Antibody Fv variants against an archaeal arrestin-like protein

The target is an arrestin-like N-terminal domain-containing protein from Archaea: MSPSVGQSYIPNPLSFFKKKQIDVKLQKYSYTPGEIIKGTVELKLKRPVQAKKLSVALIGRRIVHQGNIAVGPIRVGNQGQQTQVYTIYHFEIPLDEEAVYYHELYPFDIQIPPDILQSAQQNFNTTLTGLGKTITEIAQVMNQLSTAGSRVEWSVEARLNIPLKIDIINSQKIVLSEQK

We start from this Fv, with its heavy chain (HC) and light chain (LC) each numbered sequentially: VH: EVQLQESGPSLVKPSQTLSLTCSVTGDSITSGSWSWIRKFPGNKLEYMGYIIASGSTNYHPSLKSRISITRDTSKNQHYLQLSSVTTEDTATYYCANNKLRYWGEGTLVTVSA VL: DIVLTQSPATLSVTPGDSVSLSCRASQSVEVHLHWYQQKSHESPRLLIKYAKFLLSGIPSRFSGSGSGTDFTLSINSVETEDFGMYFCQQSVNDLYTFGGGTKLEIK

A model of the two together, with the target as the first chain:
Amino acid sequence: MSPSVGQSYIPNPLSFFKKKQIDVKLQKYSYTPGEIIKGTVELKLKRPVQAKKLSVALIGRRIVHQGNIAVGPIRVGNQGQQTQVYTIYHFEIPLDEEAVYYHELYPFDIQIPPDILQSAQQNFNTTLTGLGKTITEIAQVMNQLSTAGSRVEWSVEARLNIPLKIDIINSQKIVLSEQK
Amino acid sequence: EVQLQESGPSLVKPSQTLSLTCSVTGDSITSGSWSWIRKFPGNKLEYMGYIIASGSTNYHPSLKSRISITRDTSKNQHYLQLSSVTTEDTATYYCANNKLRYWGEGTLVTVSA
Amino acid sequence: DIVLTQSPATLSVTPGDSVSLSCRASQSVEVHLHWYQQKSHESPRLLIKYAKFLLSGIPSRFSGSGSGTDFTLSINSVETEDFGMYFCQQSVNDLYTFGGGTKLEIK
Repeated sequence: MSPSVGQSYIPNPLSFFKKKQIDVKLQKYSYTPGEIIKGTVELKLKRPVQAKKLSVALIGRRIVHQGNIAVGPIRVGNQGQQTQVYTIYHFEIPLDEEAVYYHELYPFDIQIPPDILQSAQQNFNTTLTGLGKTITEIAQVMNQLSTAGSRVEWSVEARLNIPLKIDIINSQKIVLSEQK
Repeated sequence: EVQLQESGPSLVKPSQTLSLTCSVTGDSITSGSWSWIRKFPGNKLEYMGYIIASGSTNYHPSLKSRISITRDTSKNQHYLQLSSVTTEDTATYYCANNKLRYWGEGTLVTVSA
Repeated sequence: DIVLTQSPATLSVTPGDSVSLSCRASQSVEVHLHWYQQKSHESPRLLIKYAKFLLSGIPSRFSGSGSGTDFTLSINSVETEDFGMYFCQQSVNDLYTFGGGTKLEIK
């Protein structure tokens, strides 16, 4: 049975003036670990595009707004808000191979692992280790982030990979939490 | 080069299950969806359904009670089963890749007593 | 189901003639209309995607036009290898359907 997400939707009125060349439509937008994300990638390109592949990915990103916490590359001082973004989960599936793309619909399923939240936390710890943090320093960073306004943003992202040019990308935010 | 090849019995008796294998070879077939199509005597083409990379399927409504499409990614194969066949299921069966860009050679399956 | 009606059912022509084959959809398929050629004892061969875009390796004498419900495949100066069946196919959703075909045969 095809997902119903590929059927028409009522866009925000202000979006009438913009047409997305790639769009991700999902059956629902809130999930718990272990569920299956069902959706459709819709291509409506302005012209035919030769591309290497089309893919869709489940991505978790930690967004850090703390100006005095050195999570990523060098940041000094305590003035102003500095936003750092770390990819802490990335799972990609191919939807189509090298071809000329134009207007197409691509249904997909993404199985959310039951342990995705734990995996994402471990990926972030590994990132901090790669930045030179010790286990003690990672614990300090995580404590500071819990008090200083960081969050994890989950999204489903479609990407048309165009060699030697800018990829065509769009994403759909989702809520992923352990509570139903 | 992507190549698809159907295989299976060419003669099936009424009420039995038609079972076909699509073997895929070539440089680049790991994407999206895999389809079965059949052509009846008289040149009418019917899209039967597809399986996507996760294993989920979608079938033509007229076949939904009798069709099963499955896959084995380790063998780079996908399979068609059509149960309770009648002589009206006599057709040339094709497998094809995503968006019907590449087709197999087709295999004629005759359903007769 | 979206019904695709092809006409004529048969075209009898002499090599060198130019021809047009029609495909009409029961509802709009936008540009999601594709053309296939099938010669005797061969599998279908995709000629044109999205109404008008020729695949690599397809002779330039083939061309396609149309959108919505009315589509045309044109062959300028038919060659002997062009005889066979021609099918249109829609992909506006994942319940694909095919037209009944047009047989291009030698007069």

Every structure and outcome here is a computed prediction, and none has been tested at the bench.

1. When HC K99V is introduced, the predicted complex is far weaker than the baseline, our starting design. In CDR-H3, K99 lies against target E104 and Y106, forms a salt bridge with E104 and hydrogen-bonds to the L105 backbone. The variant has no reliable pose, perhaps because valine is short, branched and unable to make those polar contacts.

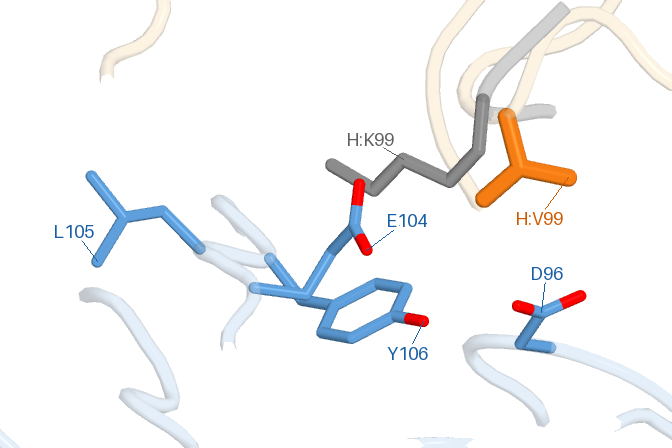
HC K99V near target E104, L105 and Y106, with the old side chain gray, the new one orange and target residues blue. Throughout, dashed lines are the polar contacts of just the one model drawn; the text counts only contacts that most of the models share.

2. The binder bearing HC N58Y and N98W is predicted to stick less well than the baseline. W98 reaches target Y106 and P107, where asparagine had no stable contact, while position 58 loses its faint touch on target S2. Hydrogen bonds from HC K99 to the target L105 backbone and from LC D94 to target S2 disappear. The bulky tryptophan may disturb its neighbor, but we cannot separate the replacements.

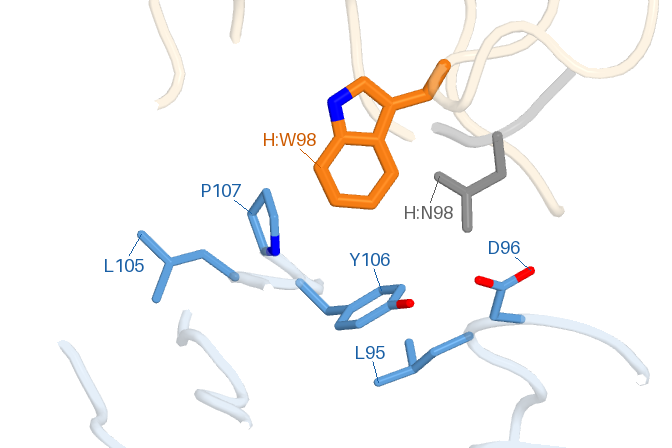
HC N98W near target L105, Y106 and P107.

3. With HC Y50F and LC H32F, the modelled complex forms far less readily. In the baseline, HC Y50 rests on target P107 and LC H32 on target H103. Both replacements keep a ring but remove polar atoms. No dependable pose emerges, so either could be responsible.

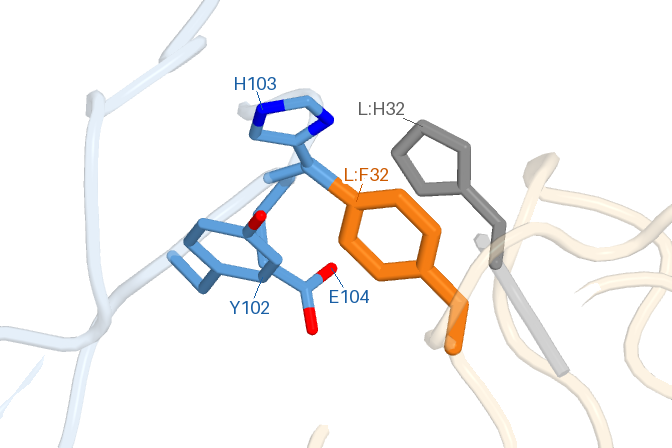
LC H32F near target Y102, H103 and E104.

4. Applied to the baseline, HC K99I strongly disfavors predicted binding. Again there is no trustworthy pose. Isoleucine is larger than valine, but it too is branched and nonpolar, which probably suits the charged target E104 and the nearby backbone poorly.

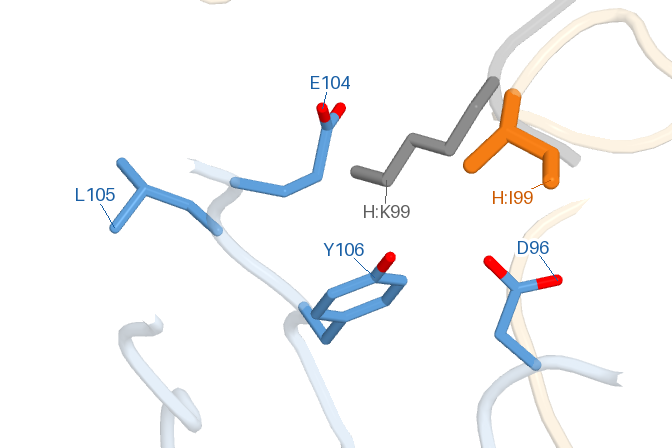
HC K99I near target E104, L105 and Y106.

5. With HC N97K and K99H, computed target engagement is comparable to the baseline. H99 still lies against target E104 and Y106, without lysine's salt bridge or backbone hydrogen bond. K97 turns a glancing contact with target E97 into a salt bridge, while HC R101 loses its bridges to target D96 and E97, and LC D94 its bond to target S2. So lysine at 99 is dispensable here, perhaps because histidine stays polar or because K97 compensates.

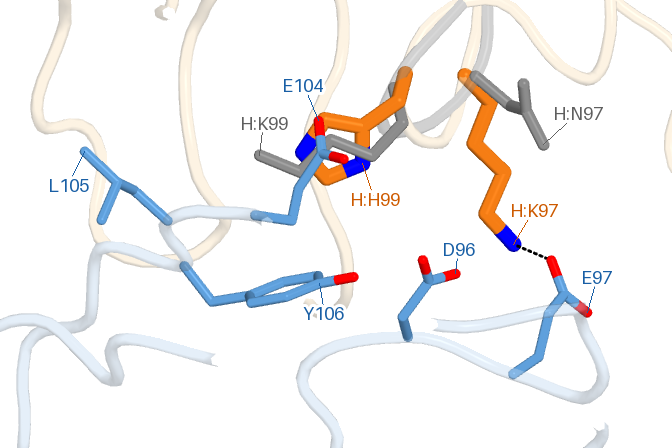
HC K99H and N97K near target E97, E104 and Y106.

6. Following LC E30D, predicted binding is essentially unaltered. Neither acid makes a lasting target contact from this CDR-L1 position. The bond from LC D94 to target S2 goes again, suggesting it contributes little. We keep the baseline.

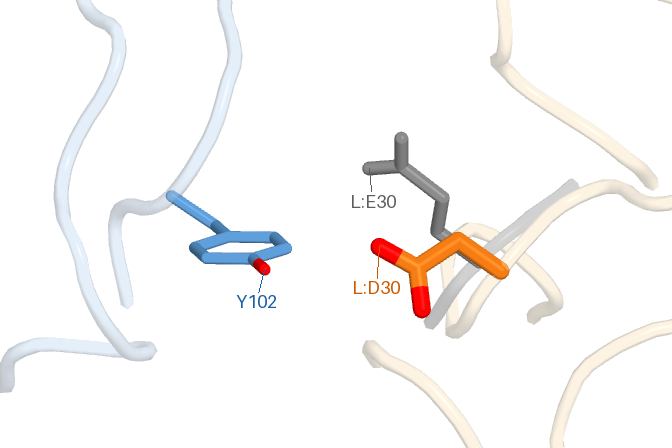
LC E30D near target Y102, with the old binder laid onto the new pose.

7. When HC N58Y and LC F53K are introduced, the predicted complex is much weaker. In CDR-L2, F53 sits against target P48 and Y102, a ring-lined surface that a charged lysine may suit poorly, while HC N58 only grazes target S2. With no reliable pose, and N58Y present in an earlier loss, the cause stays open.

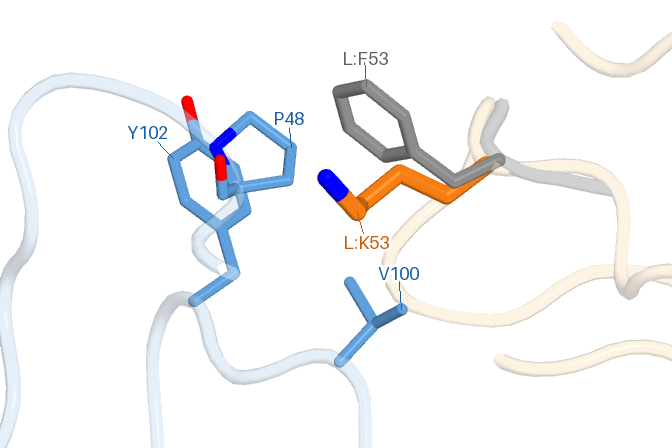
LC F53K near target P48, V100 and Y102, with the variant laid onto the earlier design's pose.

8. The binder bearing LC E30D and H32L is predicted to stick better than the baseline. Leucine takes over histidine's packing against target H103, which D30 now brushes. HC S56 gains a hydrogen bond to target K38, and LC D94 loses its bond to target S2. Since E30D alone is neutral, H32L is the likelier source, perhaps through a snugger nonpolar fit. Both replacements enter the new baseline.

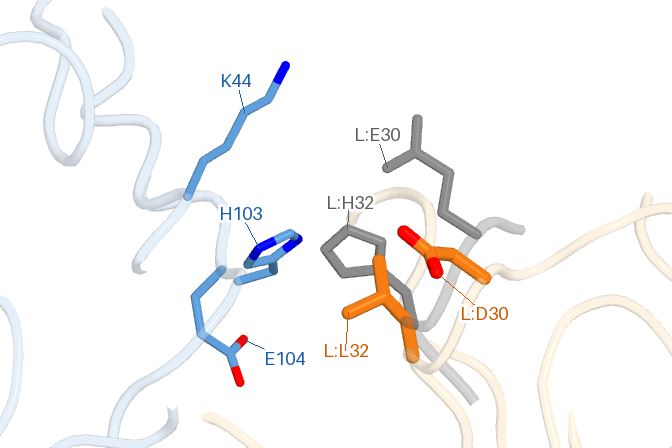
LC H32L and E30D near target K44, H103 and E104.

9. With HC R101Y and Y102N, the modelled complex forms less readily. The new tyrosine meets target A99 and hydrogen-bonds to the V100 backbone, but gives up arginine's salt bridges with target D96 and E97. HC position 102 loses its light touch on E97. Removing positive charge beside these acids is a plausible cost, though neither replacement is tested alone.

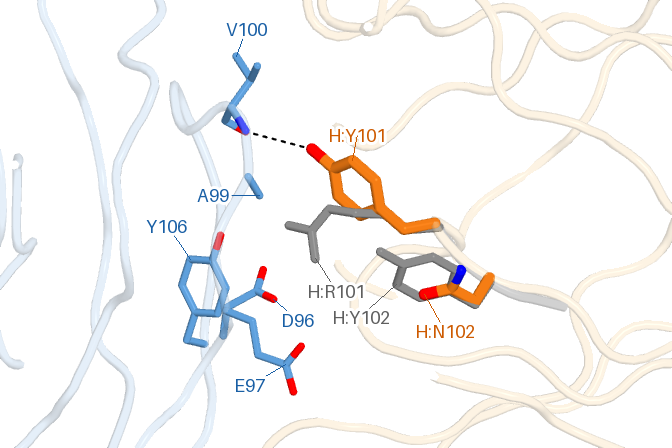
HC R101Y and Y102N near target D96, E97, A99 and V100.

10. Applied to the baseline, LC N93V is binding-neutral in the prediction. Neither side chain holds a contact with the target, which probably explains this CDR-L3 position's tolerance. The replacement is not kept.

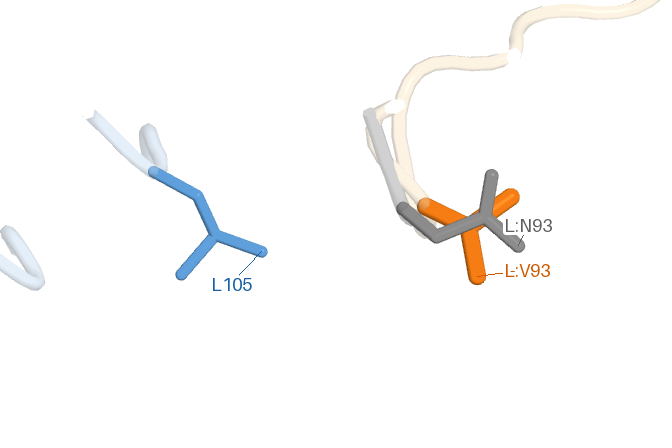
LC N93V near target L105.

11. With HC K99I and LC K49R, computed target engagement falls sharply. I99 merely skims target D96 and A99. At framework position 49, arginine keeps the charge but loses lysine's salt bridge with target E104, only brushing it and V100. LC Y96 replaces LC Y50 in hydrogen-bonding to E104, and HC R101 loses its salt bridges. K99I is already damaging alone, so we cannot judge K49R.

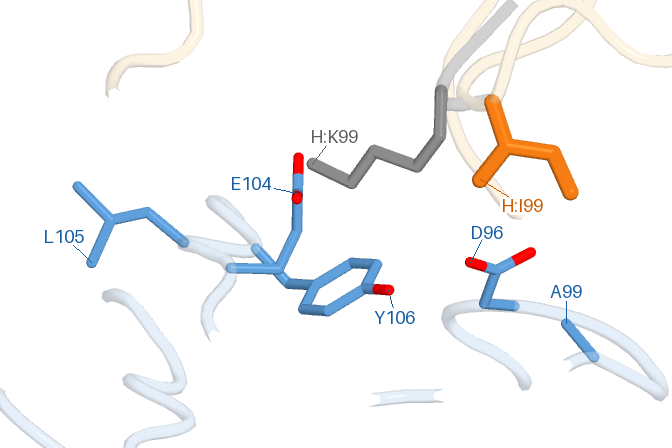
HC K99I near target D96, A99, E104 and Y106.

12. Following HC S56R and K99I, predicted binding is greatly reduced. In CDR-H2, serine's hydrogen bonds to target K38 and D109 give way to arginine's packing and salt bridge with D109, plus a bond to the F108 backbone. But I99 hardly reaches target D96 and Y106. Whatever the arginine offers, it apparently cannot offset isoleucine at 99.

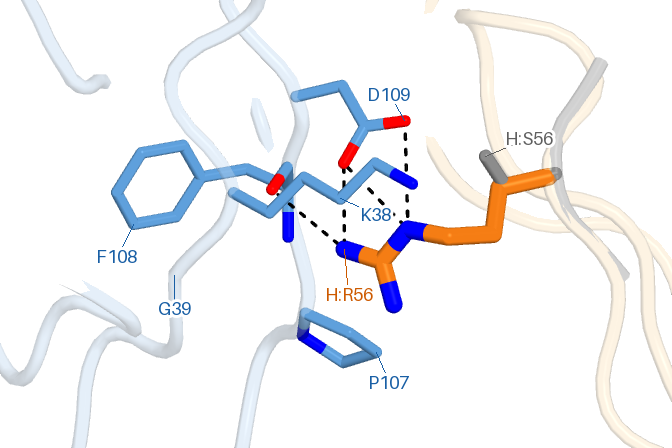
HC S56R near target K38, F108 and D109.

13. When HC I52H and LC L32Y are introduced, the predicted complex is far weaker. HC I52 normally nestles against nonpolar target P107 and F108, and LC L32 against target H103. Histidine may be too polar, or tyrosine too bulky, echoing the earlier phenylalanine at LC 32. Without a credible pose or separate variants, these remain guesses.

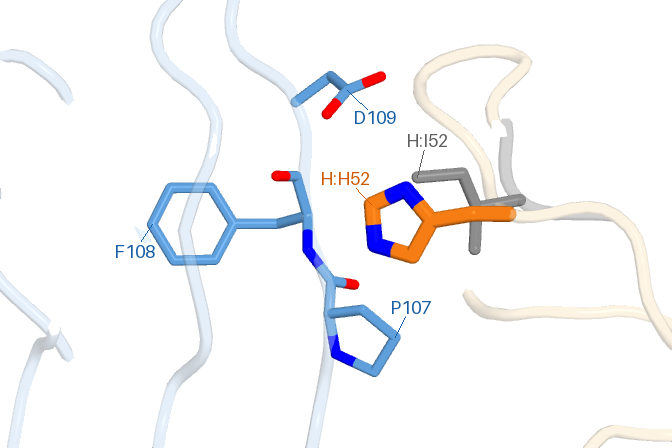
HC I52H near target P107, F108 and D109, with the variant laid onto the earlier design's pose.

14. The binder bearing LC Y50W is predicted to stick better than the baseline. In CDR-L2, tyrosine lies against target Y101, Y102 and E104 and hydrogen-bonds to E104. Tryptophan extends that packing to target V100 and bonds to the H103 backbone instead. Its broader ring seems to cover this stretch better, even though LC V31 loses contact with target Y102. This becomes our baseline.

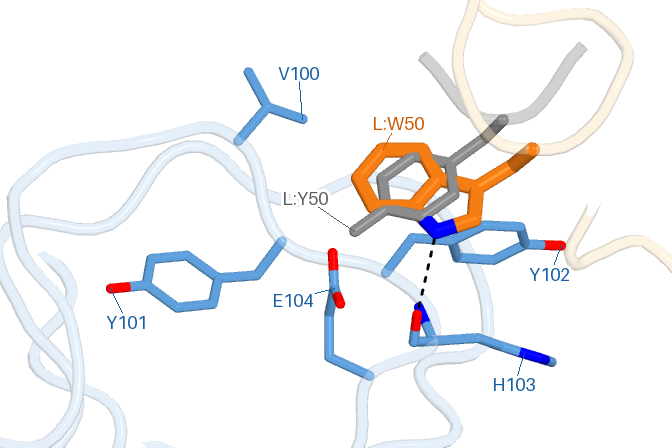
LC Y50W near target V100, Y101, Y102, H103 and E104.

15. With LC W50V, the modelled complex forms much less readily. Valine retains only the packing on target Y102, and the H103 backbone bond is gone. LC V31 returns to target Y102 and LC K49 bonds to the target V100 backbone, but these seem poor substitutes for a large ring.

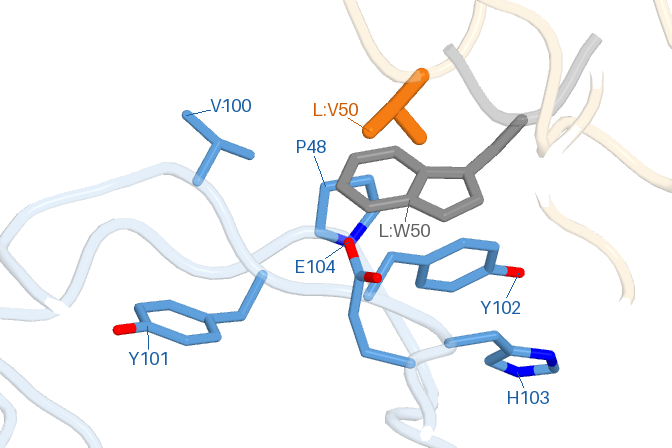
LC W50V near target V100, Y101, Y102, H103 and E104.

16. Applied to the baseline, HC S31V leaves predicted binding about the same. In CDR-H1, valine keeps serine's contact with target P94 and adds D96, while HC Y102 loses a hydrogen bond to target E97. Gain and loss may cancel, and we keep serine.

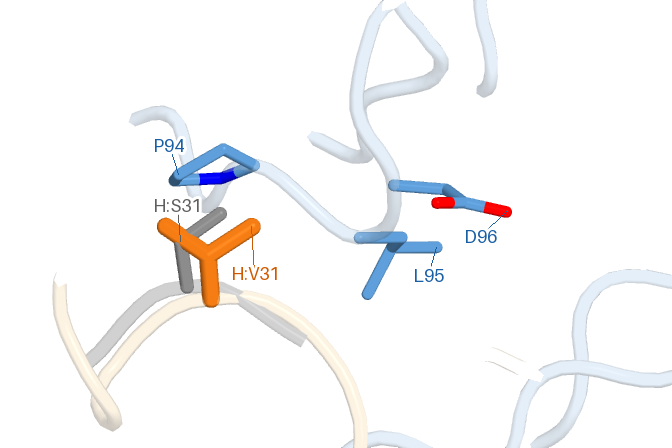
HC S31V near target P94, L95 and D96.

The best design is therefore variant 14, carrying LC E30D, H32L and Y50W. It is predicted to bind far better than the start, with moderate confidence in the modelled interface.

Its sequence is: VH: EVQLQESGPSLVKPSQTLSLTCSVTGDSITSGSWSWIRKFPGNKLEYMGYIIASGSTNYHPSLKSRISITRDTSKNQHYLQLSSVTTEDTATYYCANNKLRYWGEGTLVTVSA VL: DIVLTQSPATLSVTPGDSVSLSCRASQSVDVLLHWYQQKSHESPRLLIKWAKFLLSGIPSRFSGSGSGTDFTLSINSVETEDFGMYFCQQSVNDLYTFGGGTKLEIK

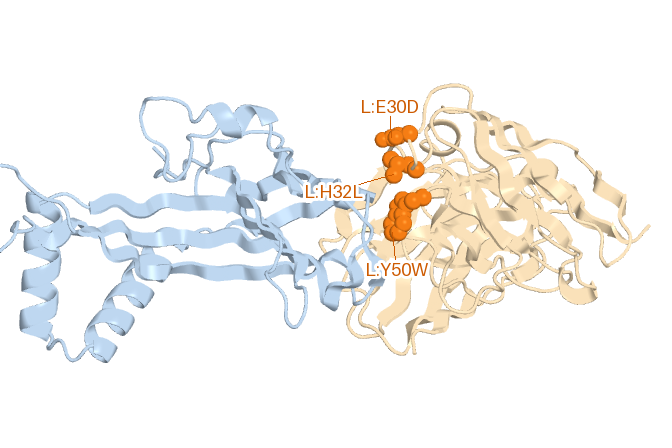
The whole final complex, with the target pale blue, the binder pale orange and side chains that differ from the start as orange spheres.

So what does this target want? The predictions favor a binder that covers its largely strand-forming stretch from P94 to D109. The clearest preference is a large aromatic at LC 50, with tryptophan spanning target V100 to E104 and bonding to the backbone. Leucine appears to suit LC 32, against target H103. Lysines at HC 99 and LC 49 meet target E104, and HC R101 meets D96 and E97.

The best model also keeps LC F53 against target P48 and V100, HC Y50 and I52 around target P107 and F108, and HC S54 and S56 hydrogen-bonded to target D109, though no variant tests these positions singly.

Above all, the predictions argue against valine or isoleucine at HC 99 and valine at LC 50. Phenylalanine or tyrosine at LC 32, tryptophan at HC 98 and tyrosine at HC 58 or 101 are suspect, but only from paired replacements. Conservative or small replacements at LC 30, LC 93 and HC 31 make little predicted difference on their own.